# Editing a nanobody against a Bacillaceae nuclease-related domain

The chemical problem at this site was its mixed character: aromatic and aliphatic side chains lay among lysines, asparagines and exposed backbone. A binder had to cover the greasy parts without stranding polar groups away from water. The target was a nuclease-related domain-containing protein from Bacillaceae, and the binder was a nanobody.

Target sequence: MIVKERKVPLSILKLRALAHRLPQSHPKIPSIMNELKKREAGFKGESAIDFPLSFLEPKNYFIFHDLRLQDQSRFFQMDTLLVSKKFALIIEVKNIAGSIYFDPHFNQLIRKKEGKETAFPDPIIQVSRQESQLKNWFLKNGFSALPILSLVVISNPQTIIHTSPENRKLHYKVIHRDMLPSNINRIEQSIKNPNIL

Starting nanobody: EVQLAESGGGLVEPGGSLRLSCAASGRISRGTLFGWGRQAPGKQRELVATILSEDFQFYVDSVKGRFTISRDNAKNTVYLQMNSLKPEDTAVYYCNAIRFDPDSPPSQSWGQGTQVTVSS

Predicted structure:
């Protein structure tokens, strides 16, 4: 069951409204349409897991999109949180094109696209921090027995994923979108039910 | 905002039973989490049971098998059935609701509390 639905970002709604109010000949229309296209592609990328998740049995899974929680004085947000009787799963979705390299030494995500390299914060560090913050929130709210896991999902099927030879277990943490159902099933089967009397 | 009103606390002997009720009103969604917390003298408040749906409940180990949380959606009422009560269950019991909002962190509401005393 989807408990908290994904919302269209306010920035997209504002850009859509601006594009509708201005004449097509307005000098700013090209830049508005380009920014709107980029932001809609990002939102579509995050929504790309909705189809794989639709195969889950609704009574066995609770799904929260864009869930923002407070850990003491700090807020944290999860793209998707999946809750079952056996586990909680944090799903971080990255819509990133090209060839990407997870660098375990400097904790960076390095993208190569059209001959250009760009560094991004490592989403594995992000979800690890979110696991700790969610654990604290669970202890406060009566979910203390529920194990917390995380996955990083690459939503673009054309993206090539690399890492160093010593980091070969990365494929249990970083997956392509189409592997999401099989990985949820793997997690389900690997976990003892915490509510067994 | 969710408004909560507890009832059913009292004095009971060890091994006895009590049923707490919580009438919920206000802005309740289908995904609202309800729960019961307790605060014993000199201790921090702890959640002891949480319910998301009639098939989806969580308990802390100290109350598993003795306490049962339930929900009547028609009455917007949450219950805590407490059986096999022990002196260490003595506390003020609070009803809790967590409502999920699209644009903000979840809002958490607590009731005024009801005293449960287990004494020989």

Every structure here, and every gain, loss or tie, was a computed estimate rather than a measurement. Residues are numbered sequentially along each chain, not by an antibody scheme. All edits were to the nanobody, and each variant was built on and compared with the best design so far.

## p.Phe56Leu

The p.Phe56Leu edit was predicted to be neutral and was not kept. In CDR2, Phe56 had rested against target Phe62, Val83, Ser84 and Lys85. Leucine let go of Val83 but held the rest, while binder Ser53 reached target Phe62. An aromatic ring seemed dispensable here.

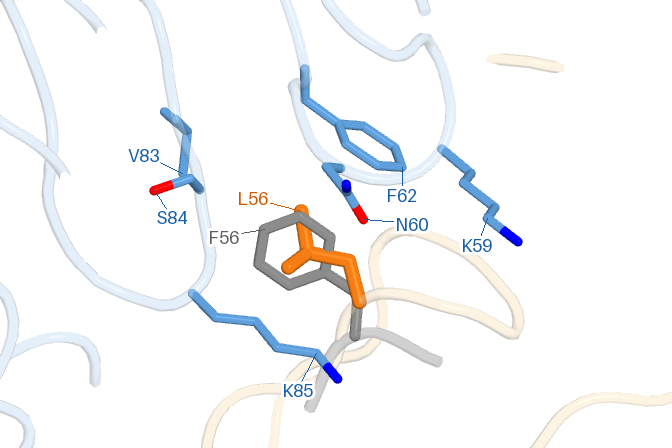
The p.Phe56Leu edit near target Phe62, Val83, Ser84 and Lys85, with the old side chain gray, the new one orange and target residues blue. These views use one predicted model apiece and draw its polar contacts as dashes; a bond that most other predictions lack is treated as absent in the text.

## p.Phe100Ile + p.Asp103Gly

Together, p.Phe100Ile + p.Asp103Gly were predicted to diminish binding sharply. In CDR3, Phe100 had lain against target Phe64 and Leu67, and Asp103 had grazed target Lys7. The variant could not be placed reliably, so lost aromatic packing and a loosened loop both remained possible causes.

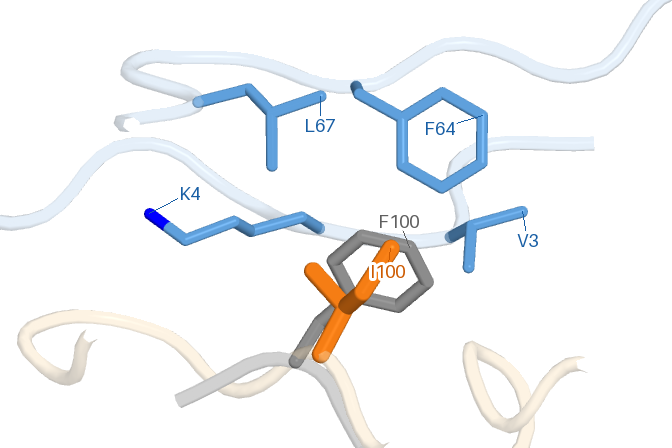
The p.Phe100Ile edit near target Val3, Lys4, Phe64 and Leu67.

## p.Leu52Tyr + p.Ile98Trp

The variant p.Leu52Tyr + p.Ile98Trp came out behind in the prediction. Both larger residues kept their partners: target Phe62 for position 52 in CDR2, and target Trp137 and Asn141 for position 98 in CDR3. Binder Asp103 settled against target Lys7, but binder Phe58 left target Phe143. The added bulk may have disturbed neighboring packing.

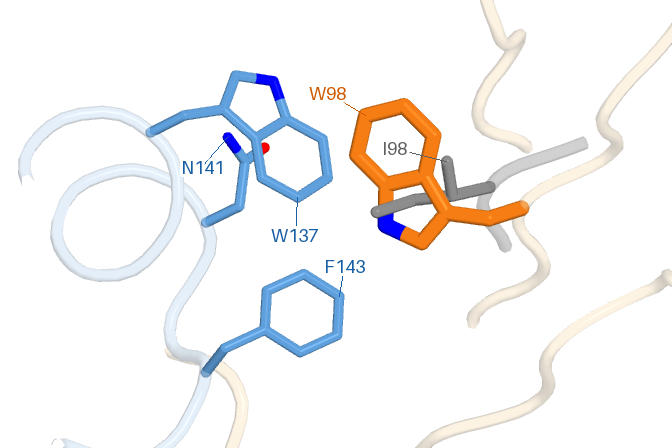
The p.Ile98Trp edit near target Trp137, Asn141 and Phe143.

## p.Leu52Arg

On its own, p.Leu52Arg was predicted to be strongly deleterious. Leucine had covered target Phe62, whereas the arginine variant had no trustworthy binding geometry. A long, charged side chain was probably too costly to bury on this hydrophobic patch.

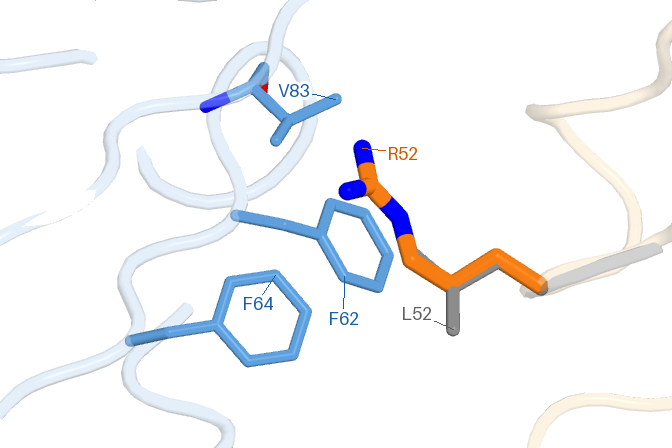
The p.Leu52Arg edit, laid onto the earlier design's pose, near target Phe62, Phe64 and Val83.

## p.Ile98Val + p.Pro102Tyr

Predicted binding diminished with p.Ile98Val + p.Pro102Tyr. The shorter valine no longer held target Trp137 and Asn141. Further along CDR3, Tyr102 stayed against target Lys7 and traded proline's backbone hydrogen bond with target Lys4 for bonds to the backbone of target Lys7 and Val8. These apparently could not offset the lost contacts or proline's rigidity.

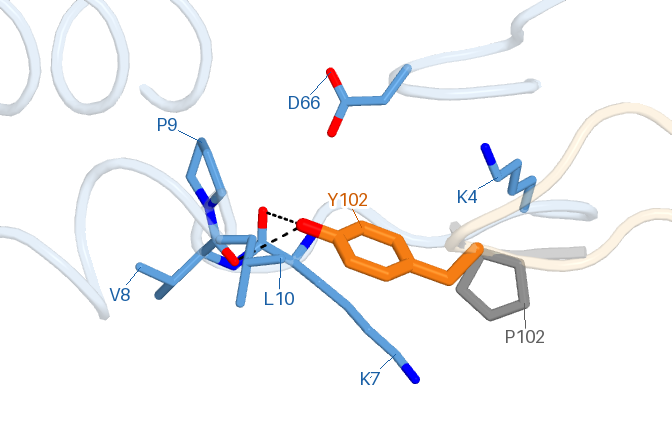
The p.Pro102Tyr edit near target Lys4, Lys7 and Val8.

## p.Leu33Ser + p.Leu52Ser

With p.Leu33Ser + p.Leu52Ser, the design came out far behind in the prediction. Leu33 in CDR1 had contacted target Phe143, and Leu52 target Phe62. No dependable complex emerged with the serines, which were presumably too small and polar to cover those rings, although their separate effects were unresolved.

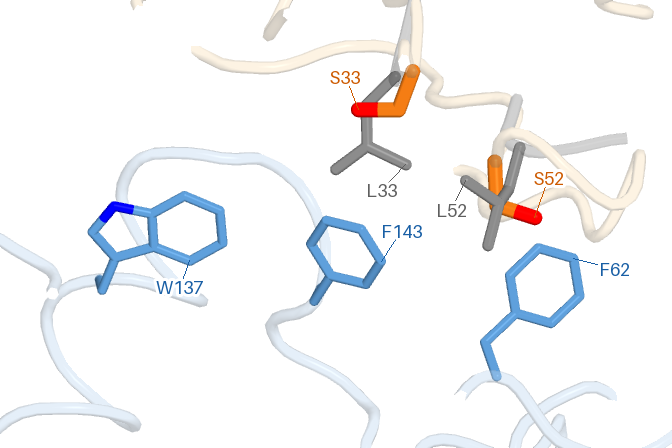
The p.Leu33Ser + p.Leu52Ser edits, laid onto the earlier design's pose, near target Phe62, Trp137 and Phe143.

## p.Leu52Phe

The p.Leu52Phe edit left predicted binding essentially unchanged. The ring kept target Phe62 and extended to target Val83 and Phe143. The position evidently tolerated a larger hydrocarbon, but the wider contact brought no advantage, and leucine stayed.

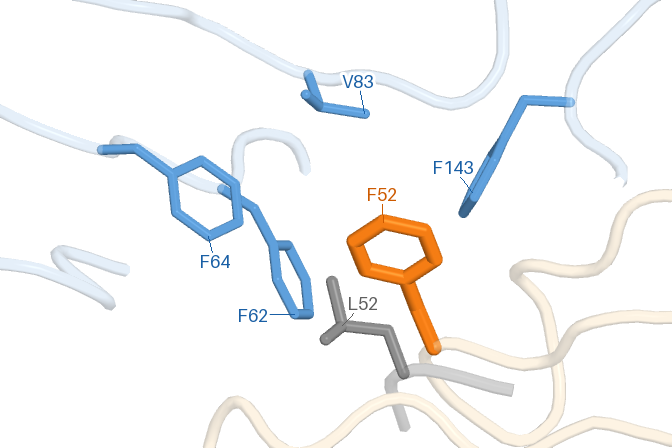
The p.Leu52Phe edit near target Phe62, Phe64, Val83 and Phe143.

## p.Leu33His + p.Asp101Tyr

The pair p.Leu33His + p.Asp101Tyr was predicted to be severely deleterious. Leu33 had leaned on target Phe143, while Asp101 in CDR3 had only brushed target Lys4. The variant's placement was too uncertain to interpret. Either a polar ring on the hydrophobic patch or a bulky replacement for the loop's acid could have been responsible.

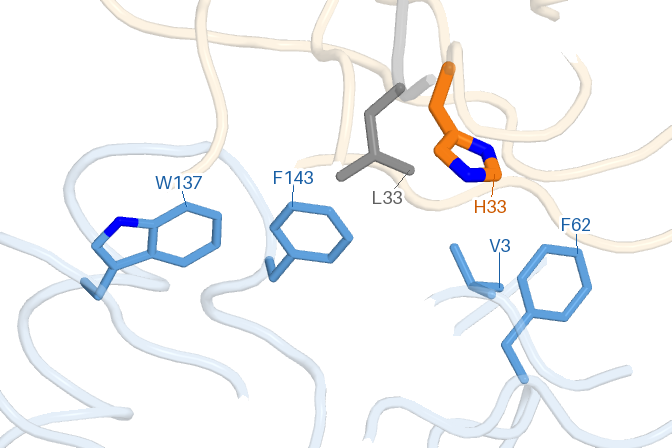
The p.Leu33His edit near target Val3, Phe62, Trp137 and Phe143.

## p.Phe56Ile + p.Asp101Glu

Combining p.Phe56Ile + p.Asp101Glu was predicted to boost binding, and this became the best design so far. Ile56 kept target Phe62, Ser84 and Lys85 but released Val83, and Glu101 still only skimmed target Lys4. Binder Phe58 gained target Val83 and Lys85, and binder Ser53 gained target Phe62, although binder Asp55 lost its backbone hydrogen bond with target Lys85. CDR2 may have settled better around the smaller residue, but neither edit was tested alone.

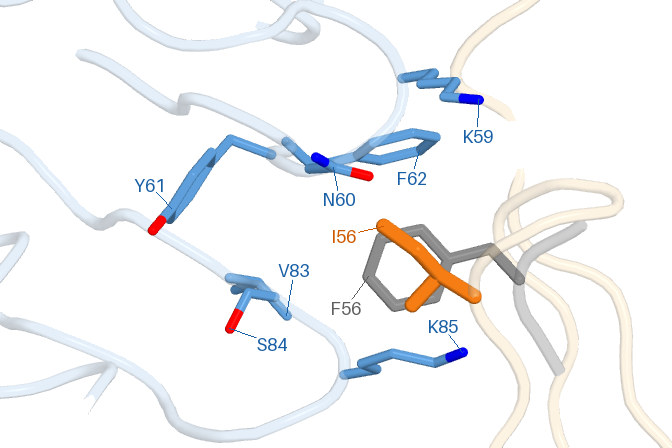
The p.Phe56Ile edit near target Phe62, Val83, Ser84 and Lys85.

## p.Leu33Ile

The p.Leu33Ile variant came out ahead in the prediction and was carried forward. Leu33 had by then moved onto target Phe62, and isoleucine contacted target Phe143 instead. Binder Ile56 exchanged target Phe62 for Tyr61, binder Asp55 met target Lys59, and binder Thr50 lost its hydrogen bond to the backbone of target Asn141. Since these side chains are isomers, the gain probably reflected shape, with branching nearer the backbone.

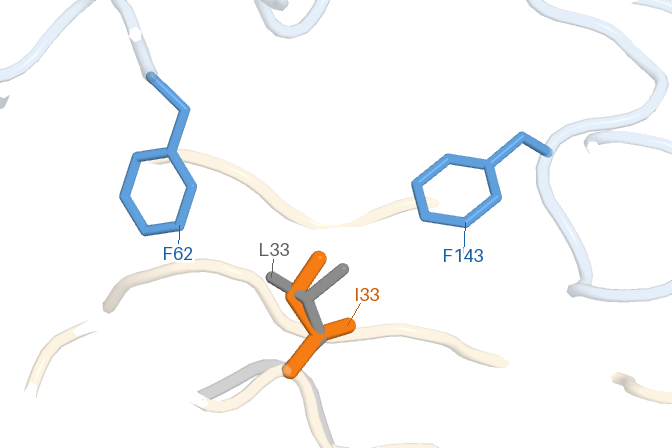
The p.Leu33Ile edit near target Phe62 and Phe143.

## p.Thr50Ile

For p.Thr50Ile, the predicted effect was strongly deleterious. This CDR2 position still touched target Phe143, but the nanobody shifted. Binder Ile33 gained target Phe64, and binder Ile56 gained target Asn60 and Phe62. Meanwhile binder Leu52 lost target Val83 and Phe143, which it had recently reached, and binder Asp55 lost target Lys59. Threonine's hydrogen bond was already gone, so extra bulk seemed the likelier cause.

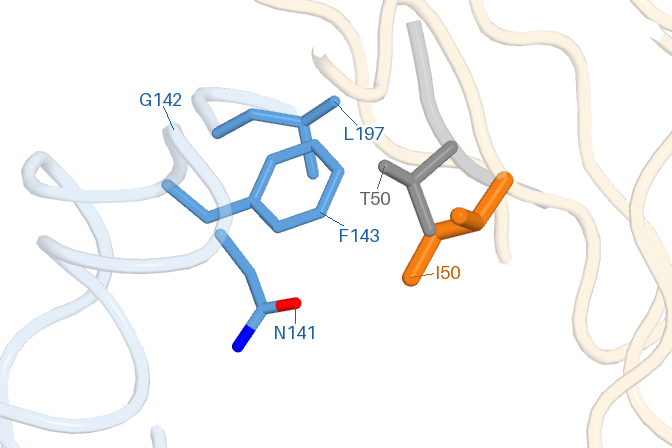
The p.Thr50Ile edit near target Asn141, Gly142 and Phe143.

## p.Arg99Ile + p.Asp103Gln

The prediction for p.Arg99Ile + p.Asp103Gln was neutral, and neither edit was retained. Position 99 in CDR3 made no lasting target contact with either side chain. Asp103 had by then formed a salt bridge with target Lys7, which uncharged glutamine merely grazed. The bridge may have been worth little, unless the other edit compensated.

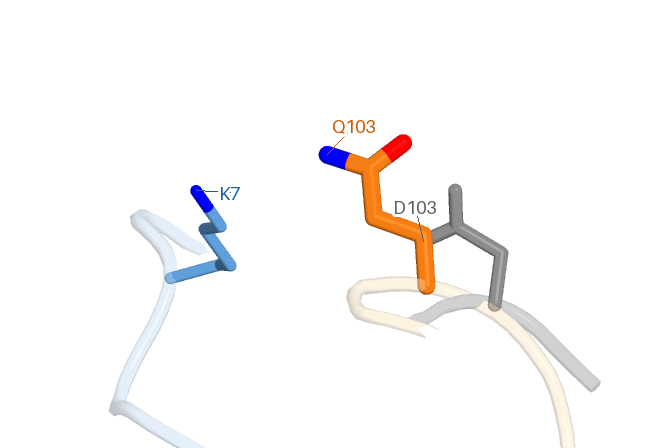
The p.Asp103Gln edit near target Lys7.

## p.Ile56Gln

Introducing p.Ile56Gln was predicted to diminish binding greatly. Glutamine kept target Ser84 and Lys85, swapped Tyr61 for Phe62, and hydrogen-bonded to the backbone of target Lys59 and Asn60. However, binder Asp55 left target Lys59, and binder Pro102 lost its backbone bond with target Lys4. The new polar bonds probably did not repay the cost of stripping water from an amide where a hydrocarbon had fitted.

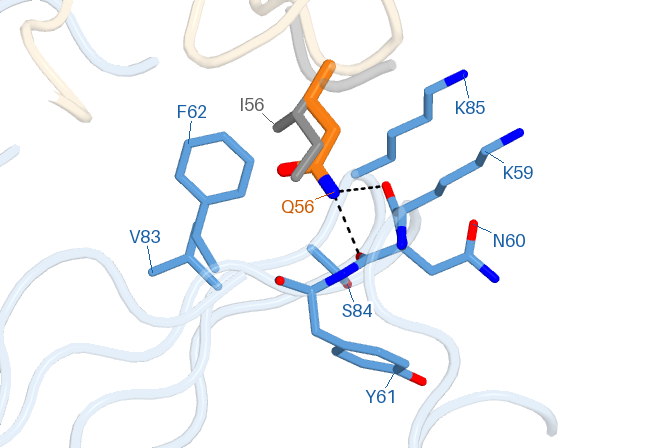
The p.Ile56Gln edit near target Lys59, Asn60, Tyr61, Phe62, Ser84 and Lys85.

## p.Leu52Phe + p.Phe100Leu

The combination p.Leu52Phe + p.Phe100Leu fell far behind in the prediction. Phe52 matched leucine's contacts with target Phe62, Val83 and Phe143, and binder Ile56 regained target Phe62. Leu100 kept target Phe64 and Leu67 but lost Val3, while binder Pro102 touched target Lys4 without its hydrogen bond. Because p.Leu52Phe alone had been neutral, suspicion fell on the missing ring at position 100, though that comparison involved an earlier design.

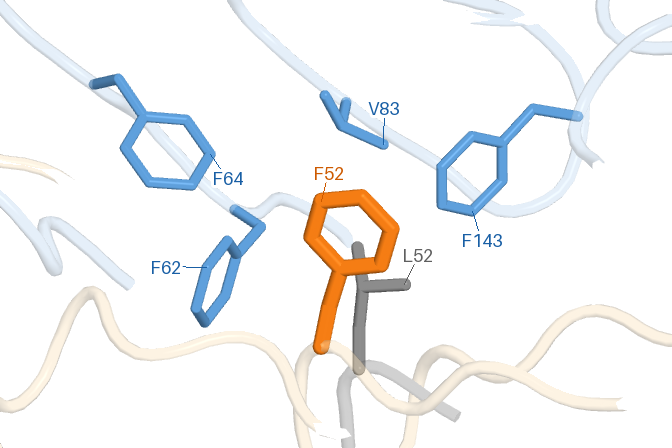
The p.Leu52Phe edit near target Phe62, Phe64, Val83 and Phe143.

## p.Arg99Ile + p.Ser104Gly

The variant p.Arg99Ile + p.Ser104Gly was predicted to be beneficial and became the best design so far. Neither original residue had held the target steadily. Ile99 did not either, and Gly104 came only into glancing contact with target Lys4 and Arg68, so contacts did not explain the gain. Glycine may have eased a CDR3 turn, or removing arginine may have reduced repulsion from the target's basic residues.

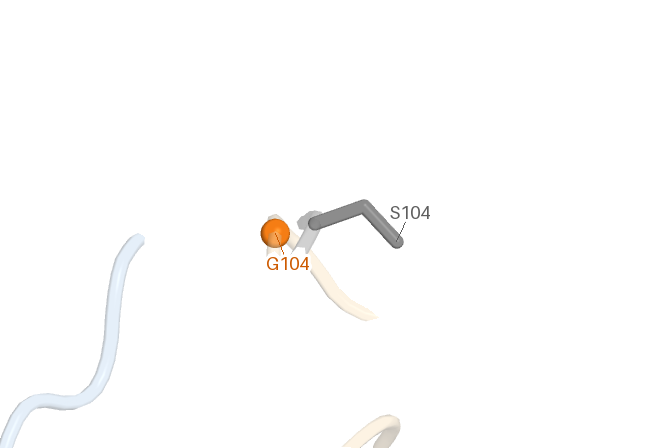
The p.Ser104Gly edit, with no target residue close enough to be drawn.

## p.Leu52Glu + p.Pro106Val

Predicted binding was much diminished by p.Leu52Glu + p.Pro106Val. Leu52 had sat among target Phe62, Val83 and Phe143, and Pro106 in CDR3 against target Leu69. The variant yielded no credible docked structure. Burying a carboxylate would be costly, echoing the arginine result, but losing proline may also have contributed.

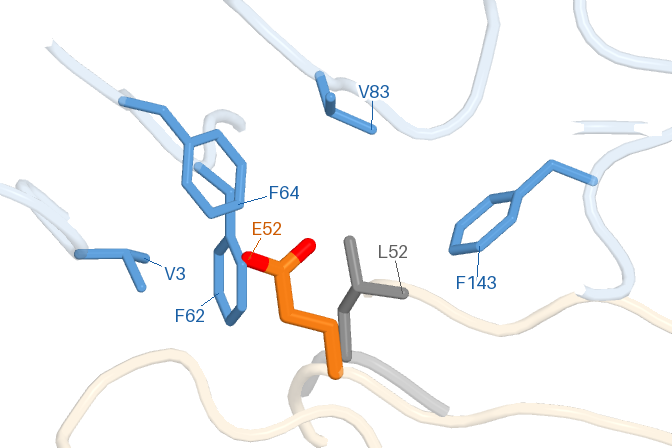
The p.Leu52Glu edit, laid onto the earlier design's pose, near target Phe62, Val83 and Phe143.

## p.Gly31Tyr + p.Pro106Leu

The edits p.Gly31Tyr + p.Pro106Leu came out far behind in the prediction. In CDR1, tyrosine pressed against target Met1 and Val3, which glycine had only brushed, and Leu106 added target Trp137 to Leu69. Yet binder Arg30 lost target Met1, and binder Ile33 lost target Phe143. The larger residues may have displaced established contacts or altered the loops' shapes.

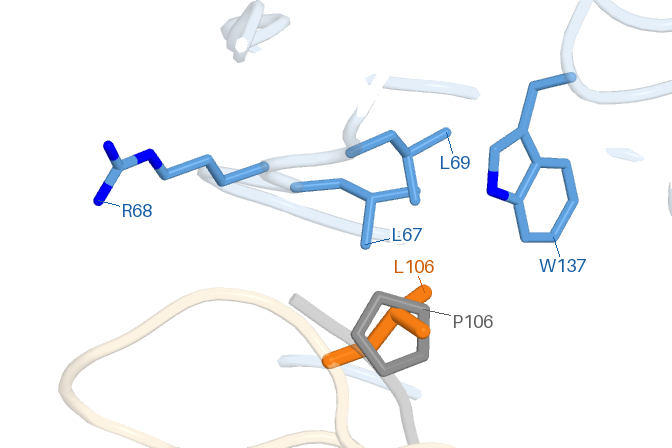
The p.Pro106Leu edit near target Leu67, Arg68, Leu69 and Trp137.

## The final design

The best design overall carried p.Leu33Ile + p.Phe56Ile + p.Arg99Ile + p.Asp101Glu + p.Ser104Gly. It came out far ahead of the starting nanobody in the prediction, with a confidently modelled interface.

Final nanobody: EVQLAESGGGLVEPGGSLRLSCAASGRISRGTIFGWGRQAPGKQRELVATILSEDIQFYVDSVKGRFTISRDNAKNTVYLQMNSLKPEDTAVYYCNAIIFEPDGPPSQSWGQGTQVTVSS

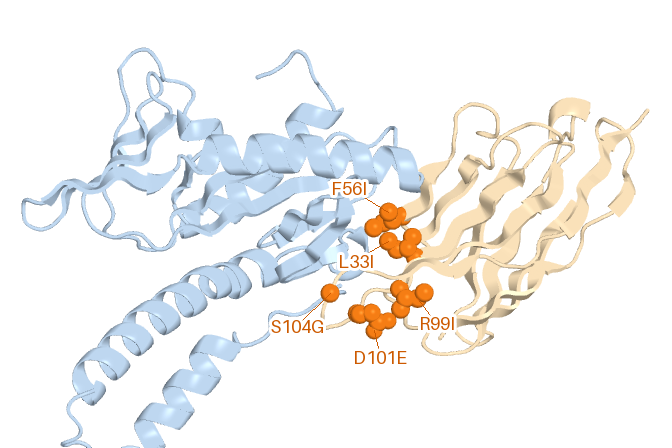
The whole final complex, with the target pale blue, the binder pale orange and side chains that differ from the start as orange spheres.

## What this target wants from a binder

The predictions favored closely fitted hydrocarbon over target Phe62, Val83 and Phe143. On the binder, that meant isoleucine at 33, leucine or phenylalanine at 52, and compact threonine at 50. Position 56, beside target Tyr61, Ser84 and Lys85, suited a nonpolar residue, with the unedited binder Phe58 alongside on target Lys85, Phe143 and Leu146.

In CDR3, the favored arrangement placed Ile98 against target Trp137 and Asn141, Phe100 against target Val3, Phe64 and Leu67, and Pro106 against target Leu69. The loop also accommodated Ile99, Glu101 and Gly104, while the salt bridge from Asp103 to target Lys7 appeared optional. All of this CDR3 evidence came from paired edits and was correspondingly less certain.

The predictions argued most directly against arginine at 52, glutamine at 56 and isoleucine at 50. More tentatively, they disfavored polar residues at 33, other polar or charged residues at 52, resizing Ile98, removing the ring at 100, and replacing Gly31, Pro102 or Pro106. Extra contacts and hydrogen bonds did not by themselves improve predicted binding, particularly when existing ones were displaced.